Scientist: This site on a type II toxin-antitoxin RelE/ParE family toxin from Neisseria sicca mixes hydrophobic side chains with arginines. How does a minibinder cover the greasy surface while accommodating those charges?

The target is: MPPVKPFDIEISRQAQNDLLRFYRFYADQNLSDVGRRVLAAIRSSLNSLTAMPLSGRPVDETGLREWLVTFGKGGYVVLYYADVERSCIEVLKMKSQAELDYQNGGG

The starting binder, our current lead, is: QSLEEQLEQVAEDVFAPMLGAIFSGKPFDFSDPDHREFFEEKKRRYEEIAKQAGLDDPPETFEKAFDEKKLNSFLSDFSDDDDDDQ

In silico complex, binder last:
């Protein structure tokens, strides 16, 4: 019997731009090492999610879910959809805790 | 659009798909002629805009976008999933 396999990951163009924005926030301040660690943390956390794709918090009745990636004192929120028929996580967009705090913290 | 906005757009058009490919485990294919021509067009556009802005060299992050091995190595240094061959 074949082993249970983790889901594949598809990253939307918006989520690709979000990852780049997170990296550039630090790189533009001469903190590119921190930016690299952020991307690595998100990648590692998403790999863990592929083994438990329904673990994100449901956002509404459409099947959208949120997954929290912790980093230092803050983190990143990943909005995704788990397509069970395709065994695929579709990452739609991401936000940083700093962006939520800037908007008033009540996101 | 300012020169800074134009450089940012070119960077997004190159860097974002490469990050997406790495996170999806489907690395960008530098041997595909269409992908390579797209790369070279964006590189030329970036260099033109940077010259207009008075920049001597491209930023380090932009150079990494044209070298899949360097970008993959950059990101893999922060992932522990590949180091365990148990």

Colleague: It uses its first and fourth helices. All structures and binding outcomes here are computed, not measured.

Scientist: If the binder carries Glu8 to Lys, Leu19 to Phe and Phe74 to Leu, does binding strengthen?

Colleague: No, it is predicted to weaken greatly. In the lead, binder Glu8 forms a salt bridge with target Arg24, binder Leu19 nestles against target Leu19, Leu20 and Leu39, and binder Phe74 rests on target Tyr23 and Arg36. The variant cannot be placed reliably, so its contacts are unknown.

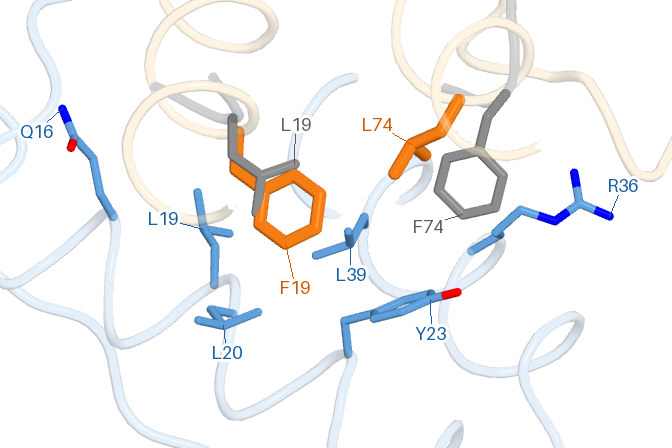
Leu19 to Phe and Phe74 to Leu near target Leu20, Tyr23 and Leu39, with old side chains gray, new ones orange and target residues blue. Each close-up shows one of several predicted models, with close polar atoms joined by dashes; only those that persist from model to model count as bonds in the text.

Scientist: Should I prioritize Thr61 to Asp, Leu75 to Val and Phe78 to Met?

Colleague: No, predicted binding falls, and the placement becomes uncertain. Of these, only Phe78 has steady contacts in the lead, with target Arg36 and Ala40, so losing its flat ring is a plausible cause.

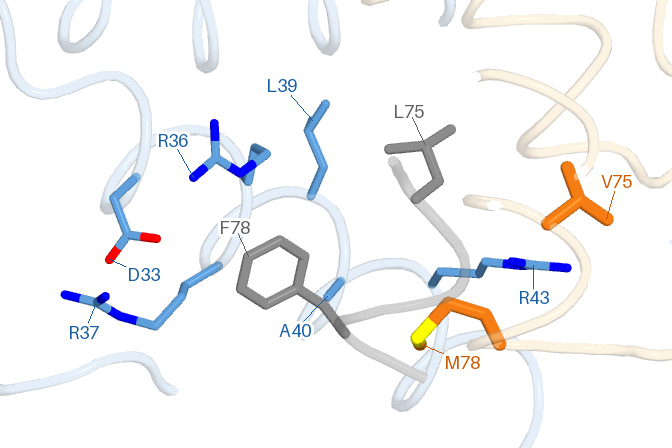
Phe78 to Met and Leu75 to Val, overlaid on the lead near target Arg36 and Ala40.

Scientist: Is Glu8 to Ile, Ser24 to Pro and Phe78 to Trp better or worse than the current lead?

Colleague: Far worse in the prediction, with no dependable binding mode. Binder Ser24 normally hydrogen-bonds to the backbone of target Ile9. Proline has no hydrogen-bond donor, isoleucine cannot form a salt bridge, and tryptophan may be too bulky.

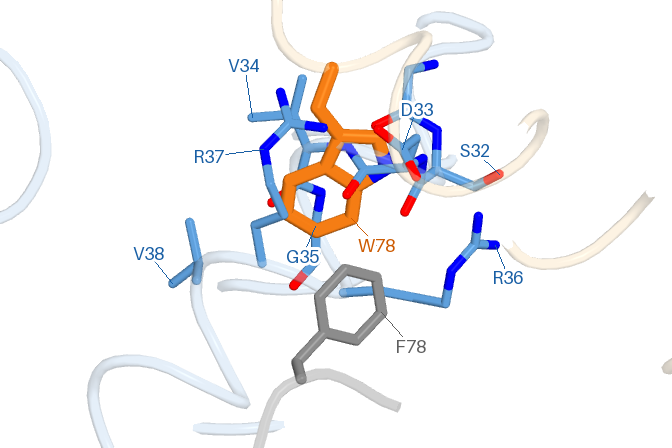
Phe78 to Trp, overlaid on the lead near target Ser32 and Arg36.

Scientist: Would Ser79 to Ala strengthen binding?

Colleague: No, modelled binding stays about the same, so the lead stands. Either side chain on the fourth helix only grazes target Arg43, suggesting the hydroxyl contributes little.

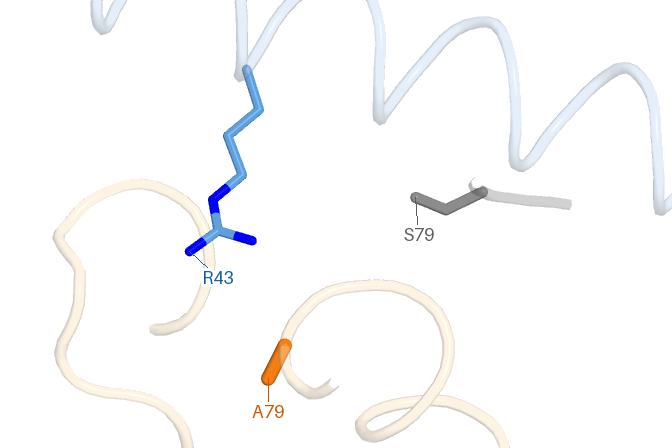
Ser79 to Ala beside target Arg43.

Scientist: Does Asp84 to Leu deserve priority?

Colleague: Not particularly, as predicted binding is essentially unchanged. This tail position makes no lasting target contact, whether charged or hydrophobic.

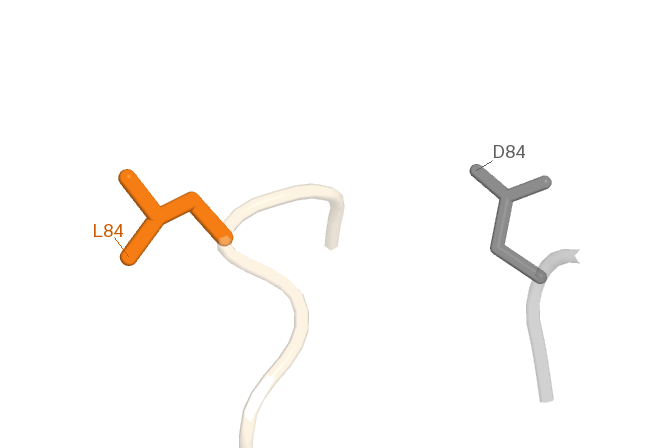
Asp84 to Leu, with no target residue nearby.

Scientist: How does Gly20 to Gln, Lys64 to Glu and Phe74 to Met compare?

Colleague: Worse: expected binding drops, and the pose is unreliable. In the lead, binder Gly20 skims target Ile11 and Gln16, while binder Lys64 has no steady partner. Glutamine might crowd the first helix, or methionine might poorly replace the ring against target Tyr23.

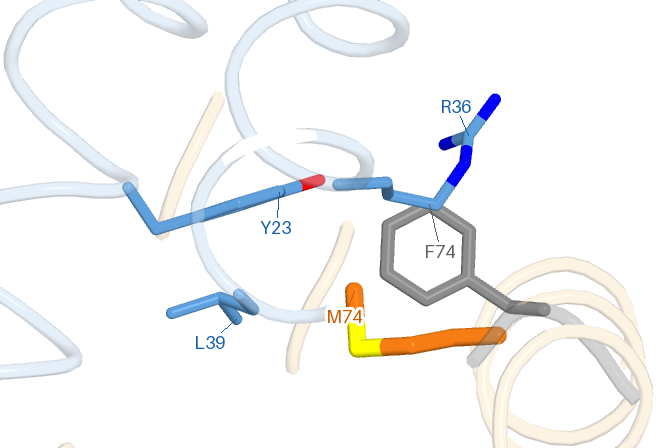
Phe74 to Met near target Tyr23, Arg36 and Leu39.

Scientist: Would the binder hold more tightly with Ala65 to Val?

Colleague: No, the prediction is about the same. Neither residue at this third-helix position consistently reaches the target.

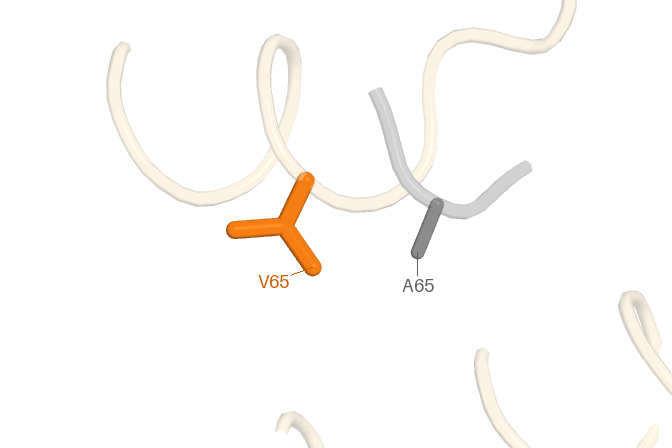
Ala65 to Val, with no target residue close enough to draw.

Scientist: Should I favor Leu19 to Glu, Ile22 to Leu and Phe78 to His?

Colleague: No, computed binding falls sharply, leaving no trustworthy pose. Glutamate would put a charge among the target's leucines, where shedding water is costly. Binder Ile22's packing against target Arg43 and the contacts of binder Phe78 may suffer too.

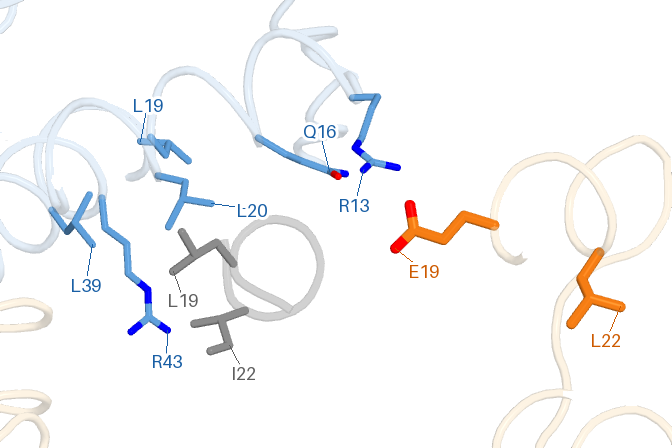
Leu19 to Glu and Ile22 to Leu, overlaid on the lead near target Leu20, Leu39 and Arg43.

Scientist: I'm considering ordering Pro17 to His, Phe23 to Asp and Asp81 to Asn. Better or worse?

Colleague: Predicted to be much worse, with its position unresolved. Binder Pro17 only brushes target Gln16 and binder Asp81 has no stable contact, but binder Phe23 sits among target Ile11, Leu19, Leu39, Ile42 and Arg43. A small, charged aspartate probably cannot fill that largely hydrophobic pocket.

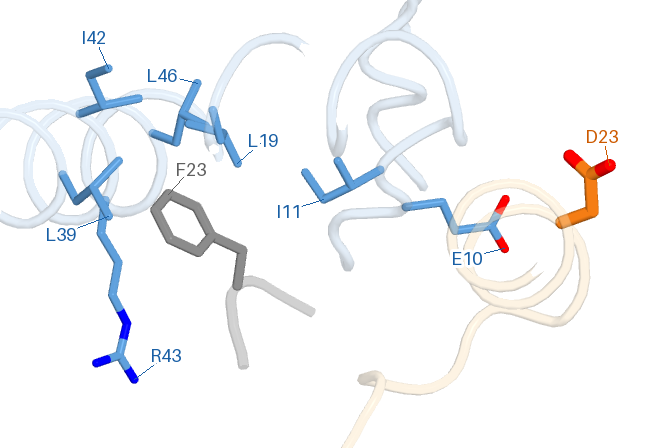
Phe23 to Asp, overlaid on the lead near target Ile11, Leu39 and Ile42.

Scientist: Does binding strengthen with Glu8 to Gln, Pro17 to Ile, Phe23 to Trp and Phe74 to Thr?

Colleague: No, modelled binding weakens greatly, and no clear arrangement emerges. Tryptophan may overfill that pocket, threonine offers target Tyr23 little surface, and glutamine lacks the charge that pairs with target Arg24. Their effects cannot be separated.

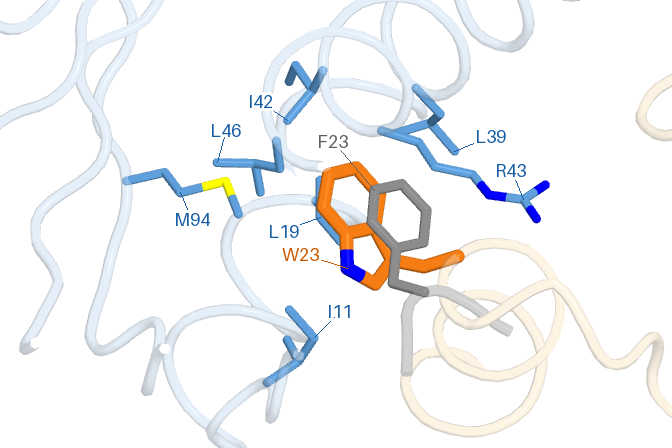
Phe23 to Trp among target Ile11, Leu19, Leu39 and Ile42.

Scientist: Should I prioritize Glu12 to Asp, Ile22 to Ala and Lys51 to Ala?

Colleague: Yes, predicted binding rises, and this becomes the current lead. Binder Asp12 keeps glutamate's contact with target Leu20 and adds a salt bridge to target Arg24, perhaps because the shorter chain positions its charge better. Binder Ala22 only grazes target Arg43, and position 51, on the second helix, stays out of contact. Binder Lys64 also gains a hydrogen bond to target Tyr23. No single mutation can take the credit.

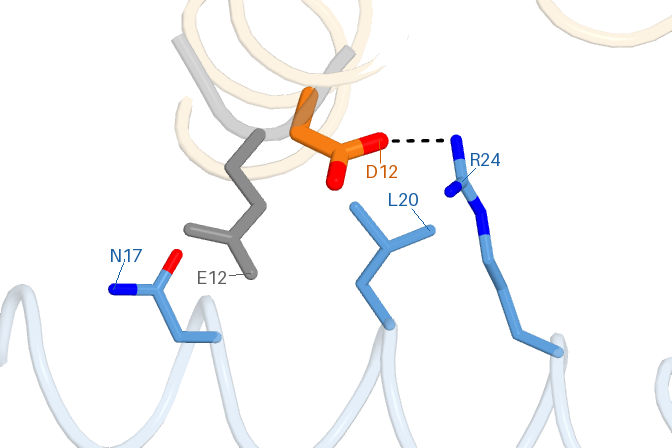
Glu12 to Asp near target Asn17, Leu20 and Arg24.

Scientist: Against that lead, is Ala22 to Pro, Phe74 to Leu and Phe78 to Trp better or worse?

Colleague: Far worse by prediction, with no credible placement. In this lead both phenylalanines reach target Leu39, and binder Phe78 also contacts target Ala40 and Arg43. Resizing them may spoil that fit, while proline could distort the first helix.

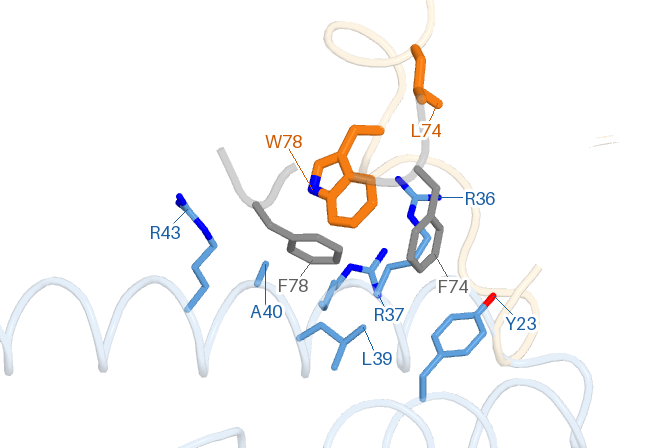
Phe78 to Trp and Phe74 to Leu, overlaid on the lead near target Tyr23, Leu39 and Ala40.

Scientist: Would Glu8 to Arg, Leu19 to Trp and Ser79 to Val tighten binding?

Colleague: No, it is expected to weaken greatly, and the new contacts are uncertain. Binder Glu8 now only brushes target Arg24 and binder Ser79 has no steady partner, so suspicion falls on tryptophan crowding target Leu20 and Leu39.

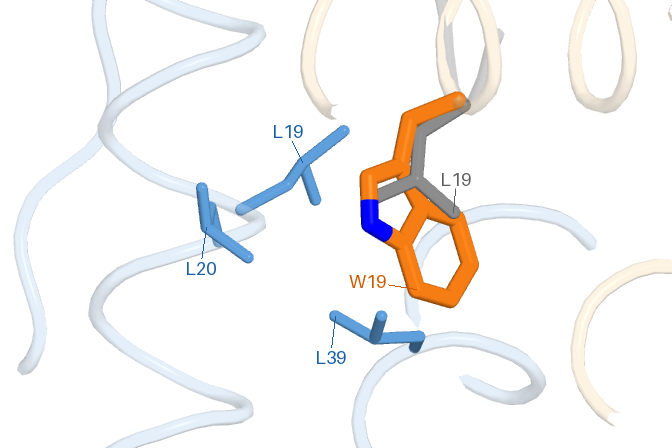
Binder Leu19 to Trp against target Leu19, Leu20 and Leu39.

Scientist: Is a design with Asp12 to Gln, Leu19 to Thr, Thr61 to Glu and Phe78 to Tyr worth prioritizing?

Colleague: No, computed binding falls steeply, without a settled pose. Glutamine forfeits the salt bridge to target Arg24, which binder Thr61 only skims. The new threonine and tyrosine would bring hydroxyls toward the nonpolar surface around target Leu39, possibly adding to the cost.

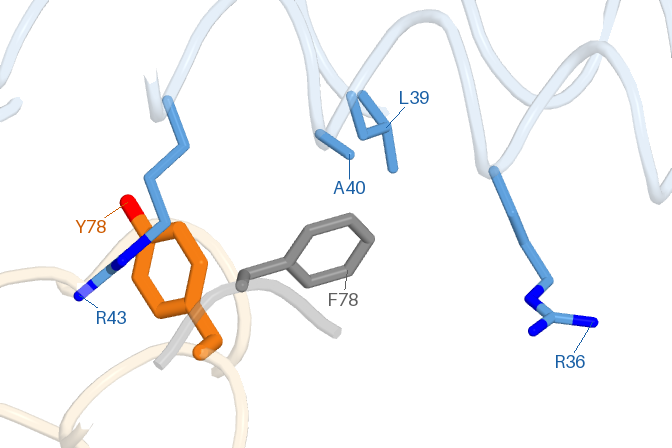
Phe78 to Tyr, overlaid on the lead near target Leu39, Ala40 and Arg43.

Scientist: Is Leu19 to His, Ala22 to Ile, Ser79 to Leu and Asp80 to Ser better or worse?

Colleague: Much worse in predicted binding, with no reliable geometry. In the lead, the last three positions touch the target lightly at most, and isoleucine merely restores the starting residue. Polar histidine facing target Leu20 and Leu39 is the likeliest problem.

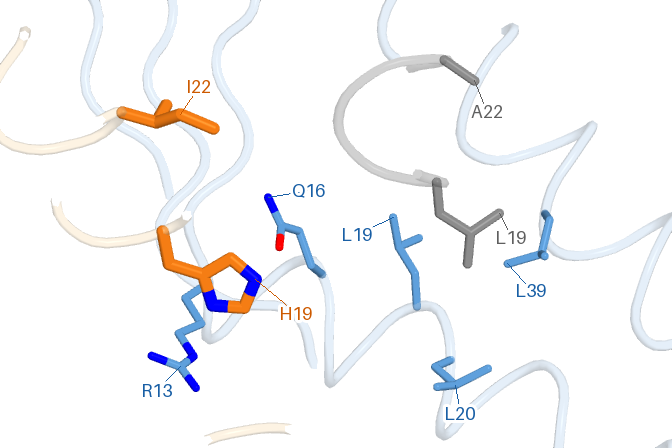
Leu19 to His and Ala22 to Ile, overlaid on the lead near target Leu20 and Leu39.

Scientist: With Glu8 to Arg, Phe15 to Leu, Asp77 to Glu and Ser79 to Ala, does binding get stronger?

Colleague: Yes, it is predicted to, and all four join the current lead. Binder Arg8 forms a salt bridge with target Asp28 and lies against target Arg24 despite their like charges. Binder Leu15 retains the contact with target Leu20, binder Glu77 keeps aspartate's salt bridge to target Arg36, and binder Ala79 grazes target Arg43. The new charge pair may help, but its effect is not isolated.

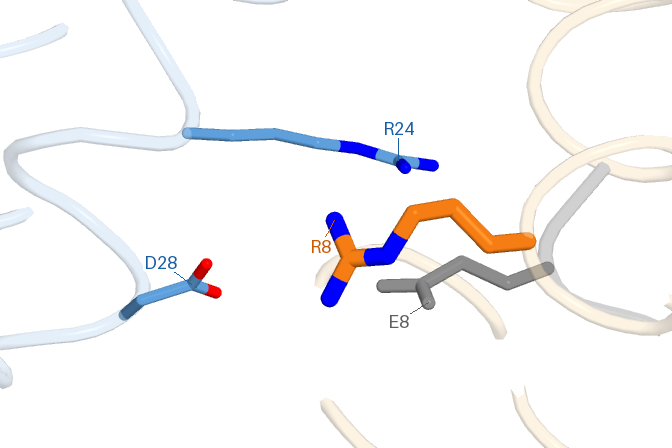
Glu8 to Arg beside target Arg24 and Asp28.

Scientist: Should Phe62 to Val be a priority?

Colleague: Yes, modelled binding rises, making this the current lead. Phenylalanine only brushes target Arg24, and valine has no steady target contact. However, binder Glu60 gains a hydrogen bond to target Tyr23, and binder Thr61 settles against that ring. The smaller side chain may let the third helix shift.

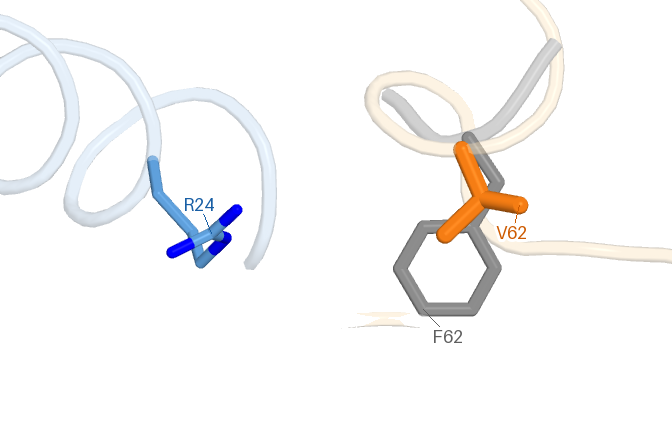
Phe62 to Val near target Arg24.

Scientist: Does Phe74 to Leu alone bind better or worse?

Colleague: Far worse in the prediction, so phenylalanine stays. Leucine keeps contact with target Arg36 but loses target Tyr23 and Leu39, and binder Glu60 and Thr61 also release that tyrosine. Added contacts, binder Leu19 with target Leu19 and binder Phe78 with target Arg43, do not compensate. The aromatic ring appears to hold this region together.

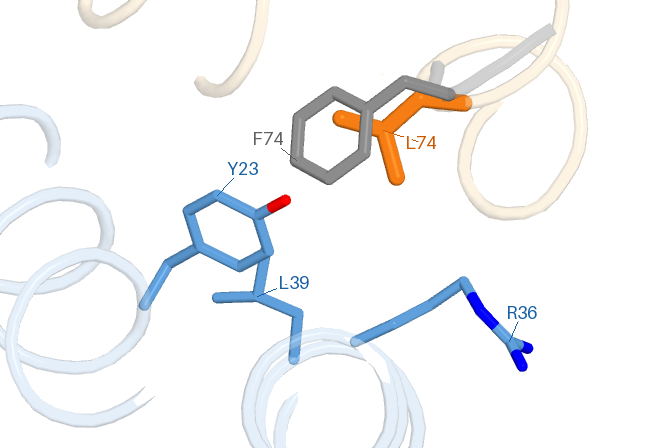
Phe74 to Leu near target Tyr23, Arg36 and Leu39.

Scientist: Which design is best overall?

Colleague: The one carrying Glu8 to Arg, Glu12 to Asp, Phe15 to Leu, Ile22 to Ala, Lys51 to Ala, Phe62 to Val, Asp77 to Glu and Ser79 to Ala. It is predicted to bind far better than the start, with a confidently modelled interface.

Its sequence is: QSLEEQLRQVADDVLAPMLGAAFSGKPFDFSDPDHREFFEEKKRRYEEIAAQAGLDDPPETVEKAFDEKKLNSFLSEFADDDDDDQ

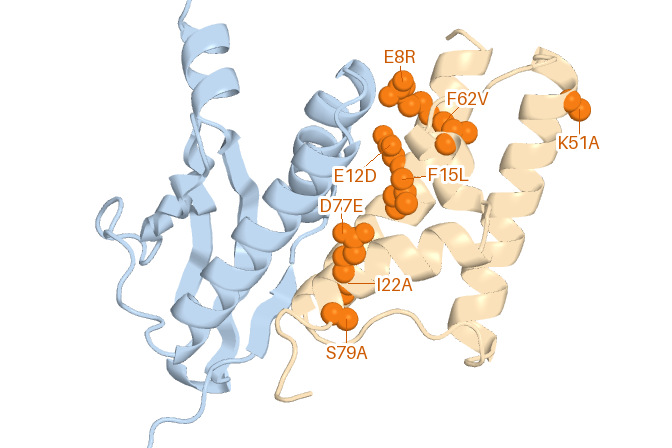
The final complex, with the target pale blue, the binder pale orange and side chains that differ from the start as orange spheres.

Scientist: What does this target want from a binder?

Colleague: The predictions favor a closely fitted hydrophobic core: binder Leu19 against target Leu20 and Leu39, binder Phe23 in the pocket by target Ile11 and Ile42, binder Phe74 on target Tyr23, and binder Phe78 over target Leu39 and Ala40. Of these four, only Phe74 is supported by a single mutation.

Around that core, they favor acidic residues facing arginines, with binder Asp12, Glu77 and Asp81 pairing with target Arg24, Arg36 and Arg43 respectively. Binder Ser24 hydrogen-bonds to the backbone of target Ile9, and binder Glu60 to target Tyr23. They argue against making the core residues polar, larger or smaller, and against new prolines in the first helix, though most of that evidence comes from combined mutations.